# Designing a minibinder against the abscisic acid receptor PYL12

Our target was the abscisic acid receptor PYL12, from Mesangiospermae.

Target sequence: MKNQYHTSQLSSNQCGSSLVQTIDAPLPLVWSIIRRFDNPQAYKLFVKSCKLRSSNGGIGSVREVMVVSGLPAATSTERLDELDDECHVMMISIIGGDHRLVNYRSTTTLHEISEEGMNGGKTEVVESYVVDVPAGNSKEDTCCFANMIIGCNLRSLARITEKMAKFHL

Starting binder: NEDKVEDEIEELEDAIEIAKEEFEKVKSMNPKDKKEIQEKLEKLLKKVKEAKKSGKNRPKKAEETKKEIIKQLARLFFEKAIFGPDQ

Folding the sequences together gives this model.
Amino acid sequence: MKNQYHTSQLSSNQCGSSLVQTIDAPLPLVWSIIRRFDNPQAYKLFVKSCKLRSSNGGIGSVREVMVVSGLPAATSTERLDELDDECHVMMISIIGGDHRLVNYRSTTTLHEISEEGMNGGKTEVVESYVVDVPAGNSKEDTCCFANMIIGCNLRSLARITEKMAKFHL
Amino acid sequence: NEDKVEDEIEELEDAIEIAKEEFEKVKSMNPKDKKEIQEKLEKLLKKVKEAKKSGKNRPKKAEETKKEIIKQLARLFFEKAIFGPDQ
């Protein structure tokens, strides 16, 4: 199931990776946070603010993301390519901004952890991406940056949703 | 709540540990650059722990410190990921 969304063929100028985060919180709760395309700052550490450009937040919507101040990049323009609430799949492309990430595409999927259902309430989040390697950069450096950002965001998601689950929110 | 500031500061501890792990994985980085990055991350971790101790009594000061630590982390990520200034 999850492999069909996270297997990608890379061109010679691209890099990509997958990150996995286990979260001790029910899948519907975790999904309720991730699925909000207009509110990435709820868990994404380096996002200052976000505004939908001119849409309702569904597929095809574009968000303008403002990055925390004092950095060489200040904005990112991002498009929601897929949002499947039944299969818990979200796909996003970065289509602009004052950064060097070109053709960045990510896929996020959520999966329940518990084959026997004794204590259903754990979620596995898998996020993978593909991005062009900027001229003059190595694939390793480009992936290091993306992995750090995604890793931080997924750990923040885990912390927030695990606390919400303990307070029965 | 005042516990919200402490939780956000703990989130920064996680971010610093993730950064330490990801930078250690970069095989093409020379060892001196790796040591410099790790030392900067250790200094940030000390600032986070200090803010954690004092944040309960001074939530506005703790929030300012959190924003500064986030800025320093982001700068470290962007500089070492070779995203130079675009402006």

Every structure and outcome here comes from prediction, and none from measurement.

## Around the binder's F77

We began with D14V and F77Y, and the predicted interaction lost much of its strength against the parent, our best design so far. In helix 1, V14 could not keep the salt bridge to the target's R159. In helix 3, F77 had nestled among the target's F46, F145, M148, I149 and C152; tyrosine kept only F145 and made a backbone hydrogen bond with N137. Perhaps its hydroxyl suited that oily patch poorly.

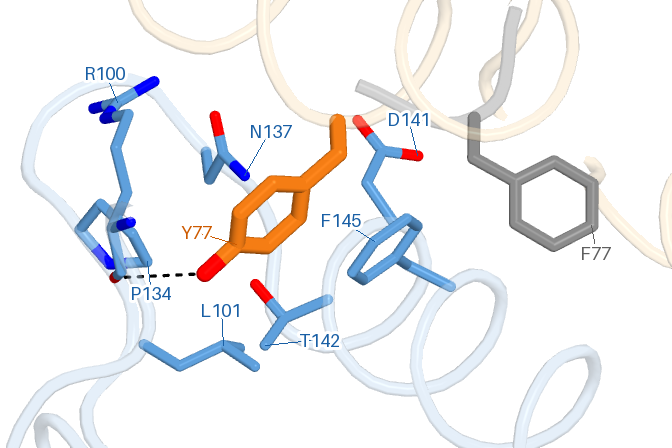
F77Y near the target's N137 and F145, with the old binder overlaid on the new pose (old side chain gray, new orange, target residues blue). Throughout, dashed lines are the polar contacts of just the one model drawn; the text goes by what most predictions agree on, which may be fewer bonds.

Next came F77V and I82E, which the model suggested left affinity about where it was. Valine still touched the target's F145 and M148, while the tail residue 82 gave up only glancing contacts. A smaller hydrophobic side chain apparently sufficed at 77, but we kept the parent.

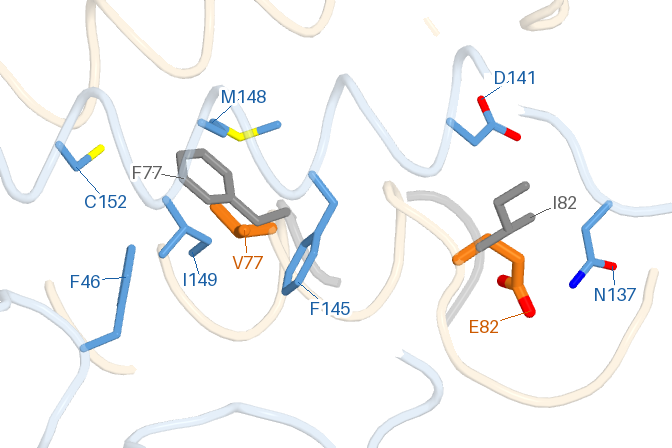
F77V and I82E with the target's F46, F145 and M148.

In round three, K25A with F83A was predicted to be unfavorable for binding. K25, in helix 1, had only brushed the target's E140, and F83, in the tail, had grazed P72 and R100. Such faint contacts do not explain the loss.

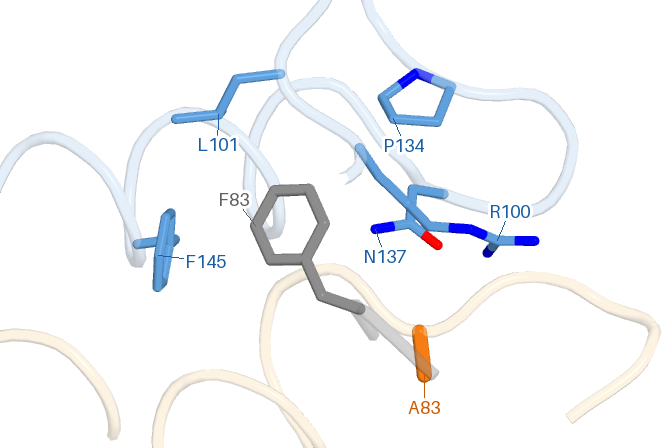
F83A near the target's R100 and N137.

## Helix 1, helix 3 and the tail

Upon I18Q and E22S, both in helix 1, the modelled complex formed far less readily. I18 had lain against the target's G151, C152 and R155; glutamine kept only R155, adding a hydrogen bond to it. Serine held the target's M148 but no longer reached N147. New polar bonds, it seems, did not repay the lost packing.

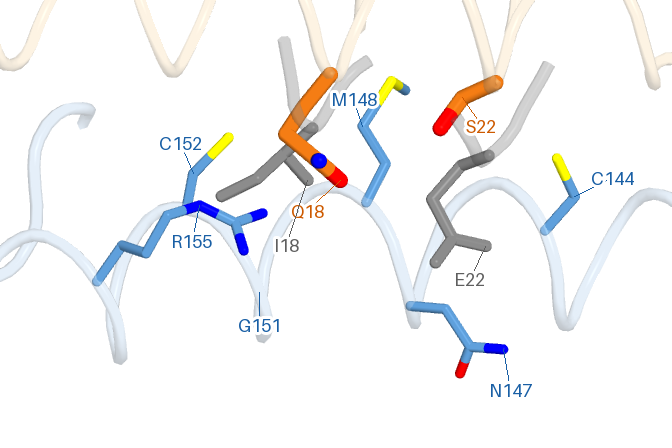
I18Q and E22S facing the target's M148, C152 and R155.

With A81E and P85V in the tail, the predicted interaction kept roughly the parent's strength. Position 81 let go of the target's F145, and V85 merely skimmed G136 and N137. The alanine's contact looked dispensable, and the parent stayed.

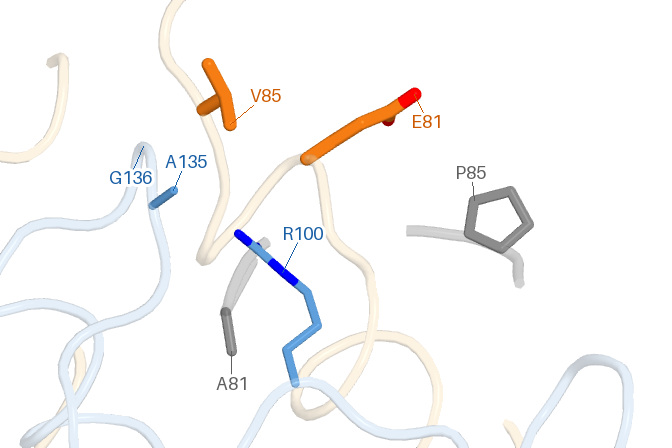
A81E and P85V near the target's R100 and G136, with the old binder overlaid on the new pose.

For E10K and L73V, the model suggested lower affinity than before. In helix 1, lysine replaced a salt bridge to the target's R159 with a meeting of like charges. In helix 3, the shorter valine hardly reached the target's F46, and the binder's I70 lost its packing too. Either substitution could have been responsible.

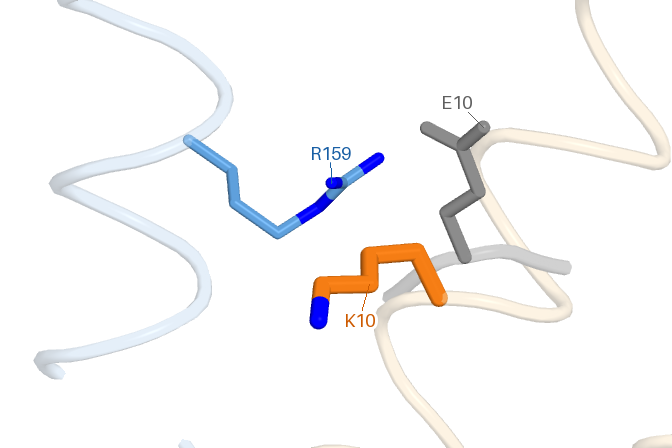
E10K beside the target's R159.

Round seven, E22D with F78W, was strongly unfavorable for predicted binding. Aspartate, shorter than glutamate, left the target's N147 and M148. In helix 3, tryptophan kept the target's L71 but exchanged F145 for P72. The binder's I18 also slipped off G151 and C152, so the loss may have spread along the target's helix.

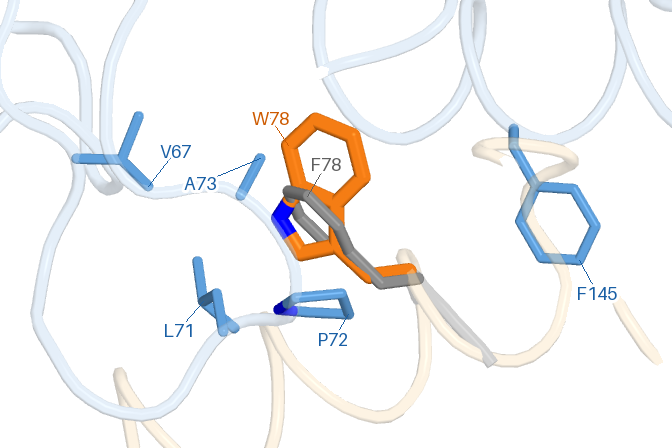
F78W among the target's L71, P72 and F145.

Upon E11R and A15L in helix 1, the predicted complex formed much less readily. Arginine kept the hydrogen bond to the target's S156 but lay against the positive R159, and leucine pressed on L45 and C152, which alanine had scarcely touched. Farther along, the binder's E22, F23 and S28 lost contacts. Repulsion or crowding may have shifted the helix.

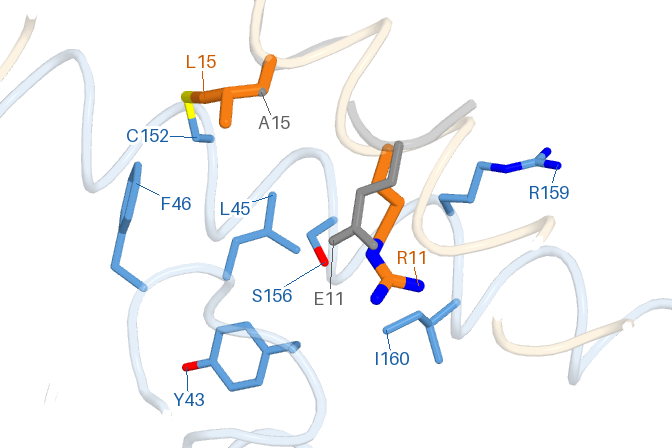
E11R and A15L with the target's L45, C152, S156 and R159.

The F83E and D86N variant matched the parent in computed strength and was set aside. Residue 83 still only grazed the target, while asparagine gave up the salt bridge to the target's R100. That tail charge pair apparently mattered little, and since glutamate was tolerated at 83, round three cannot simply be put down to losing the ring.

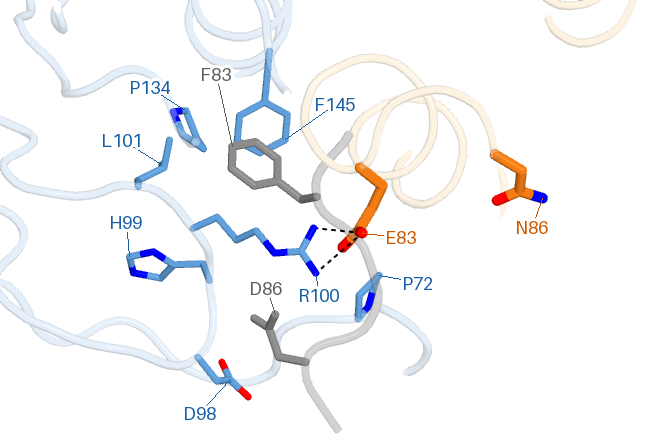
F83E and D86N near the target's P72 and R100.

## The end of helix 1 and its loop

Then came E22Y and V26F, and the model suggested higher affinity than before. Tyrosine kept the target's N147 and M148 and added C144. In the loop, V26 had touched only C144, whereas phenylalanine also covered D141, F145 and M148. The rings probably buried more of this largely nonpolar helix face, though we cannot separate their contributions. This variant became the parent.

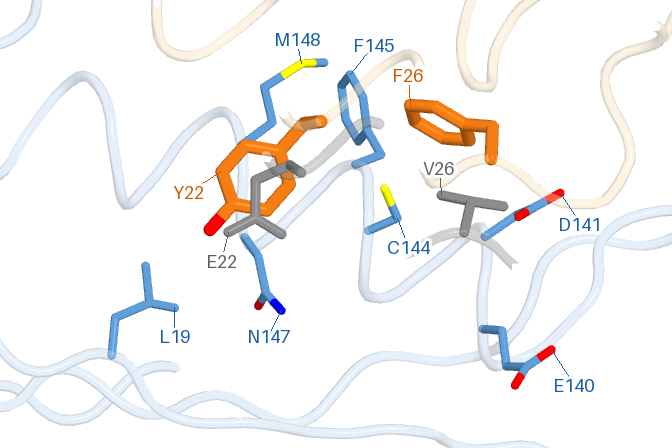
E22Y and V26F against the target's D141, C144, F145, N147 and M148.

On that background, F23D with F78W was predicted to be highly unfavorable. Aspartate abandoned the target's M148. F78, which in this parent touched the target's F46, F145 and I149, became a tryptophan that kept F145 but turned toward L71, P72, A73 and H99. Its contacts were more widespread, yet perhaps less well buried. Tryptophan had now appeared in two large losses, though never alone.

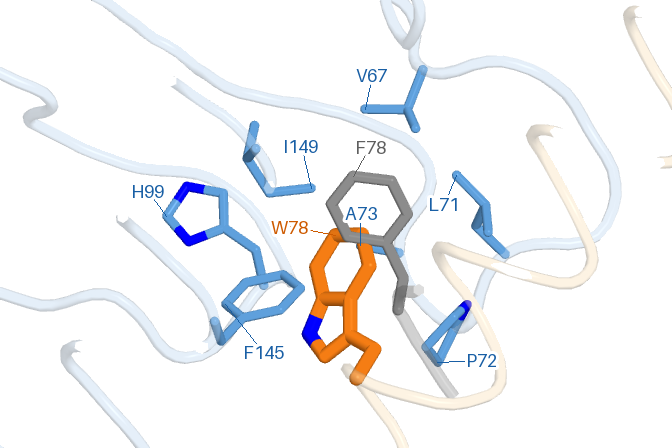
F78W with the target's L71, P72, H99 and F145.

Upon Y22R and S28A, the computed complex formed far less readily. Arginine retained only M148 of the tyrosine's target partners, and alanine, lacking a hydroxyl, lost the loop's serine hydrogen bonds to the target's D141. Both the ring and that polar anchor may have mattered.

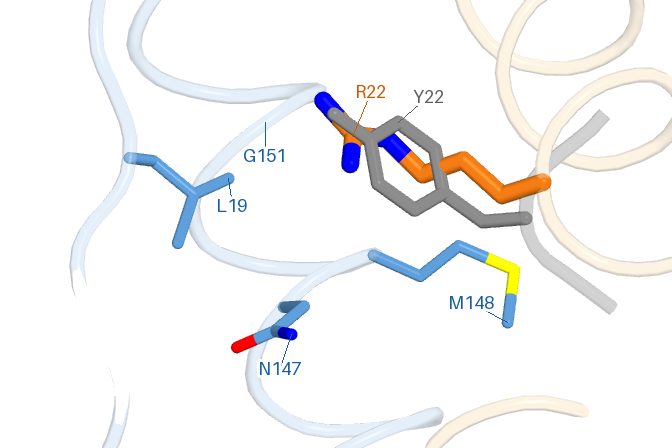
Y22R near the target's N147 and M148, with the old binder overlaid on the new pose.

## Helix 3 and the tail

In round thirteen, the I82L and Q87D variant kept about the parent's predicted strength. Leucine held the target's F145 while releasing P134 and T142, and residue 87 made no lasting contact in either form. The tail again seemed tolerant, and the parent stood.

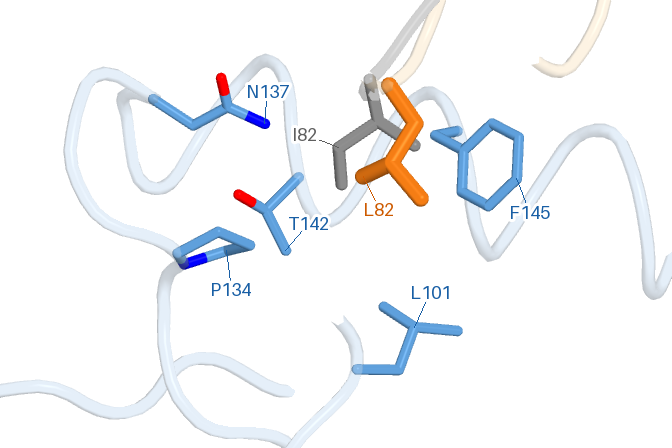
I82L near the target's P134, T142 and F145.

With I70L and G84P, the model suggested that affinity rose. In the parent, I70 touched only the target's V68; leucine reached L45 and F46 as well. Further along helix 3, the binder's R75 gained hydrogen bonds to the backbone of the target's S69 and G70. Leucine's different branching may have seated the helix better, although P84, without a steady contact, could have helped by stiffening the tail. We carried both forward.

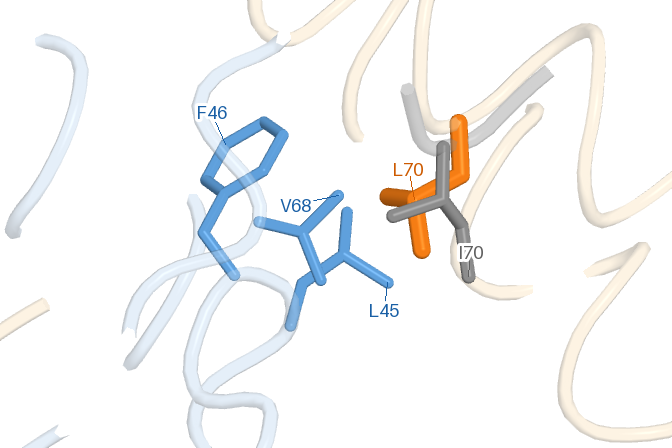
I70L against the target's L45, F46 and V68.

F78V with A81V was very unfavorable for modelled binding. F78 now sat among the target's F46, V67, S69 and I149, and valine traded them all for P72. V81 gained the target's F145 and a backbone hydrogen bond with R100, but the binder's A74 and R75 lost contacts with S69. Valine was probably too small to fill the ring's place.

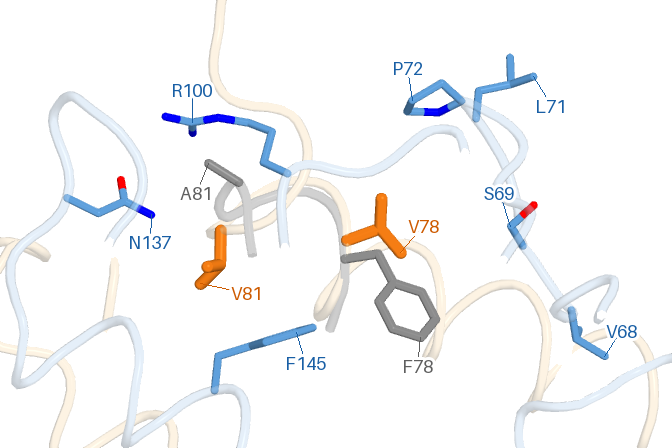
F78V and A81V with the target's P72, R100 and F145.

Upon F77A and A81Y, the predicted complex formed much less readily. Alanine lost the ring's packing on the target's F46, M148, I149 and C152, tyrosine only brushed F145, and the binder shifted its pose. Since valine had been tolerated at 77 earlier, alanine may have been too small, or tyrosine too bulky at 81.

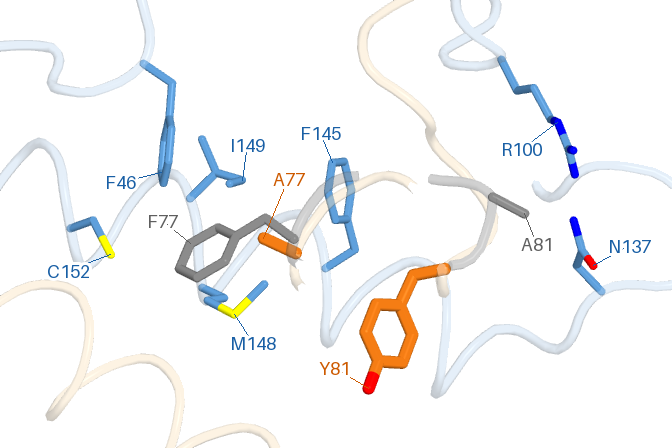
F77A and A81Y near the target's F46, F145 and M148.

## What PYL12 wants from a binder

The best design, with a confidently predicted interface, carried E22Y, V26F, I70L and G84P.

Final binder: NEDKVEDEIEELEDAIEIAKEYFEKFKSMNPKDKKEIQEKLEKLLKKVKEAKKSGKNRPKKAEETKKEILKQLARLFFEKAIFPPDQ

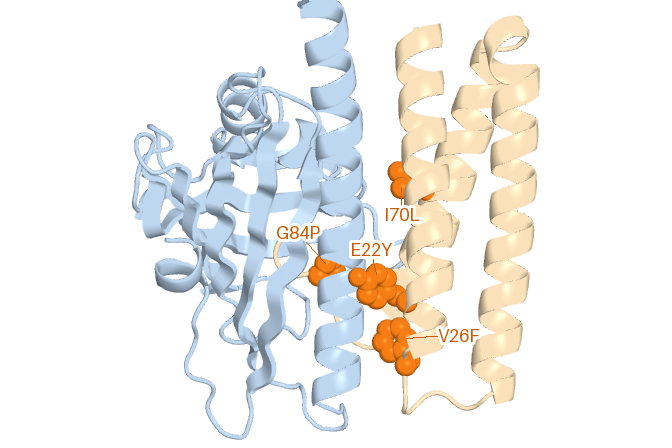
The final complex, with the target pale blue, the binder pale orange and side chains that differ from the start as orange spheres.

The predictions favor hydrophobic cover for the target's helix from C144 to C152 and its loops around F46 and V68. On the binder, that means aromatic rings at 22 and 26, I18 and F23 retained, leucine at 70 and 73, and phenylalanine at 78. Position 77 favors a nonpolar side chain, with valine tolerated in place of phenylalanine.

Around that core, the predictions favor acidic binder residues at 7, 10 and 14, facing the target's K163 and R159, along with E11 bonding to S156 and S28 to D141. The tail is more permissive, and the best design had proline at 84.

They argue against positive charges near the target's R159, small or charged replacements at the binder's 22 and 23, extra bulk at 15, and tryptophan or valine at 78. Because substitutions always came in pairs, each of these preferences remains an inference.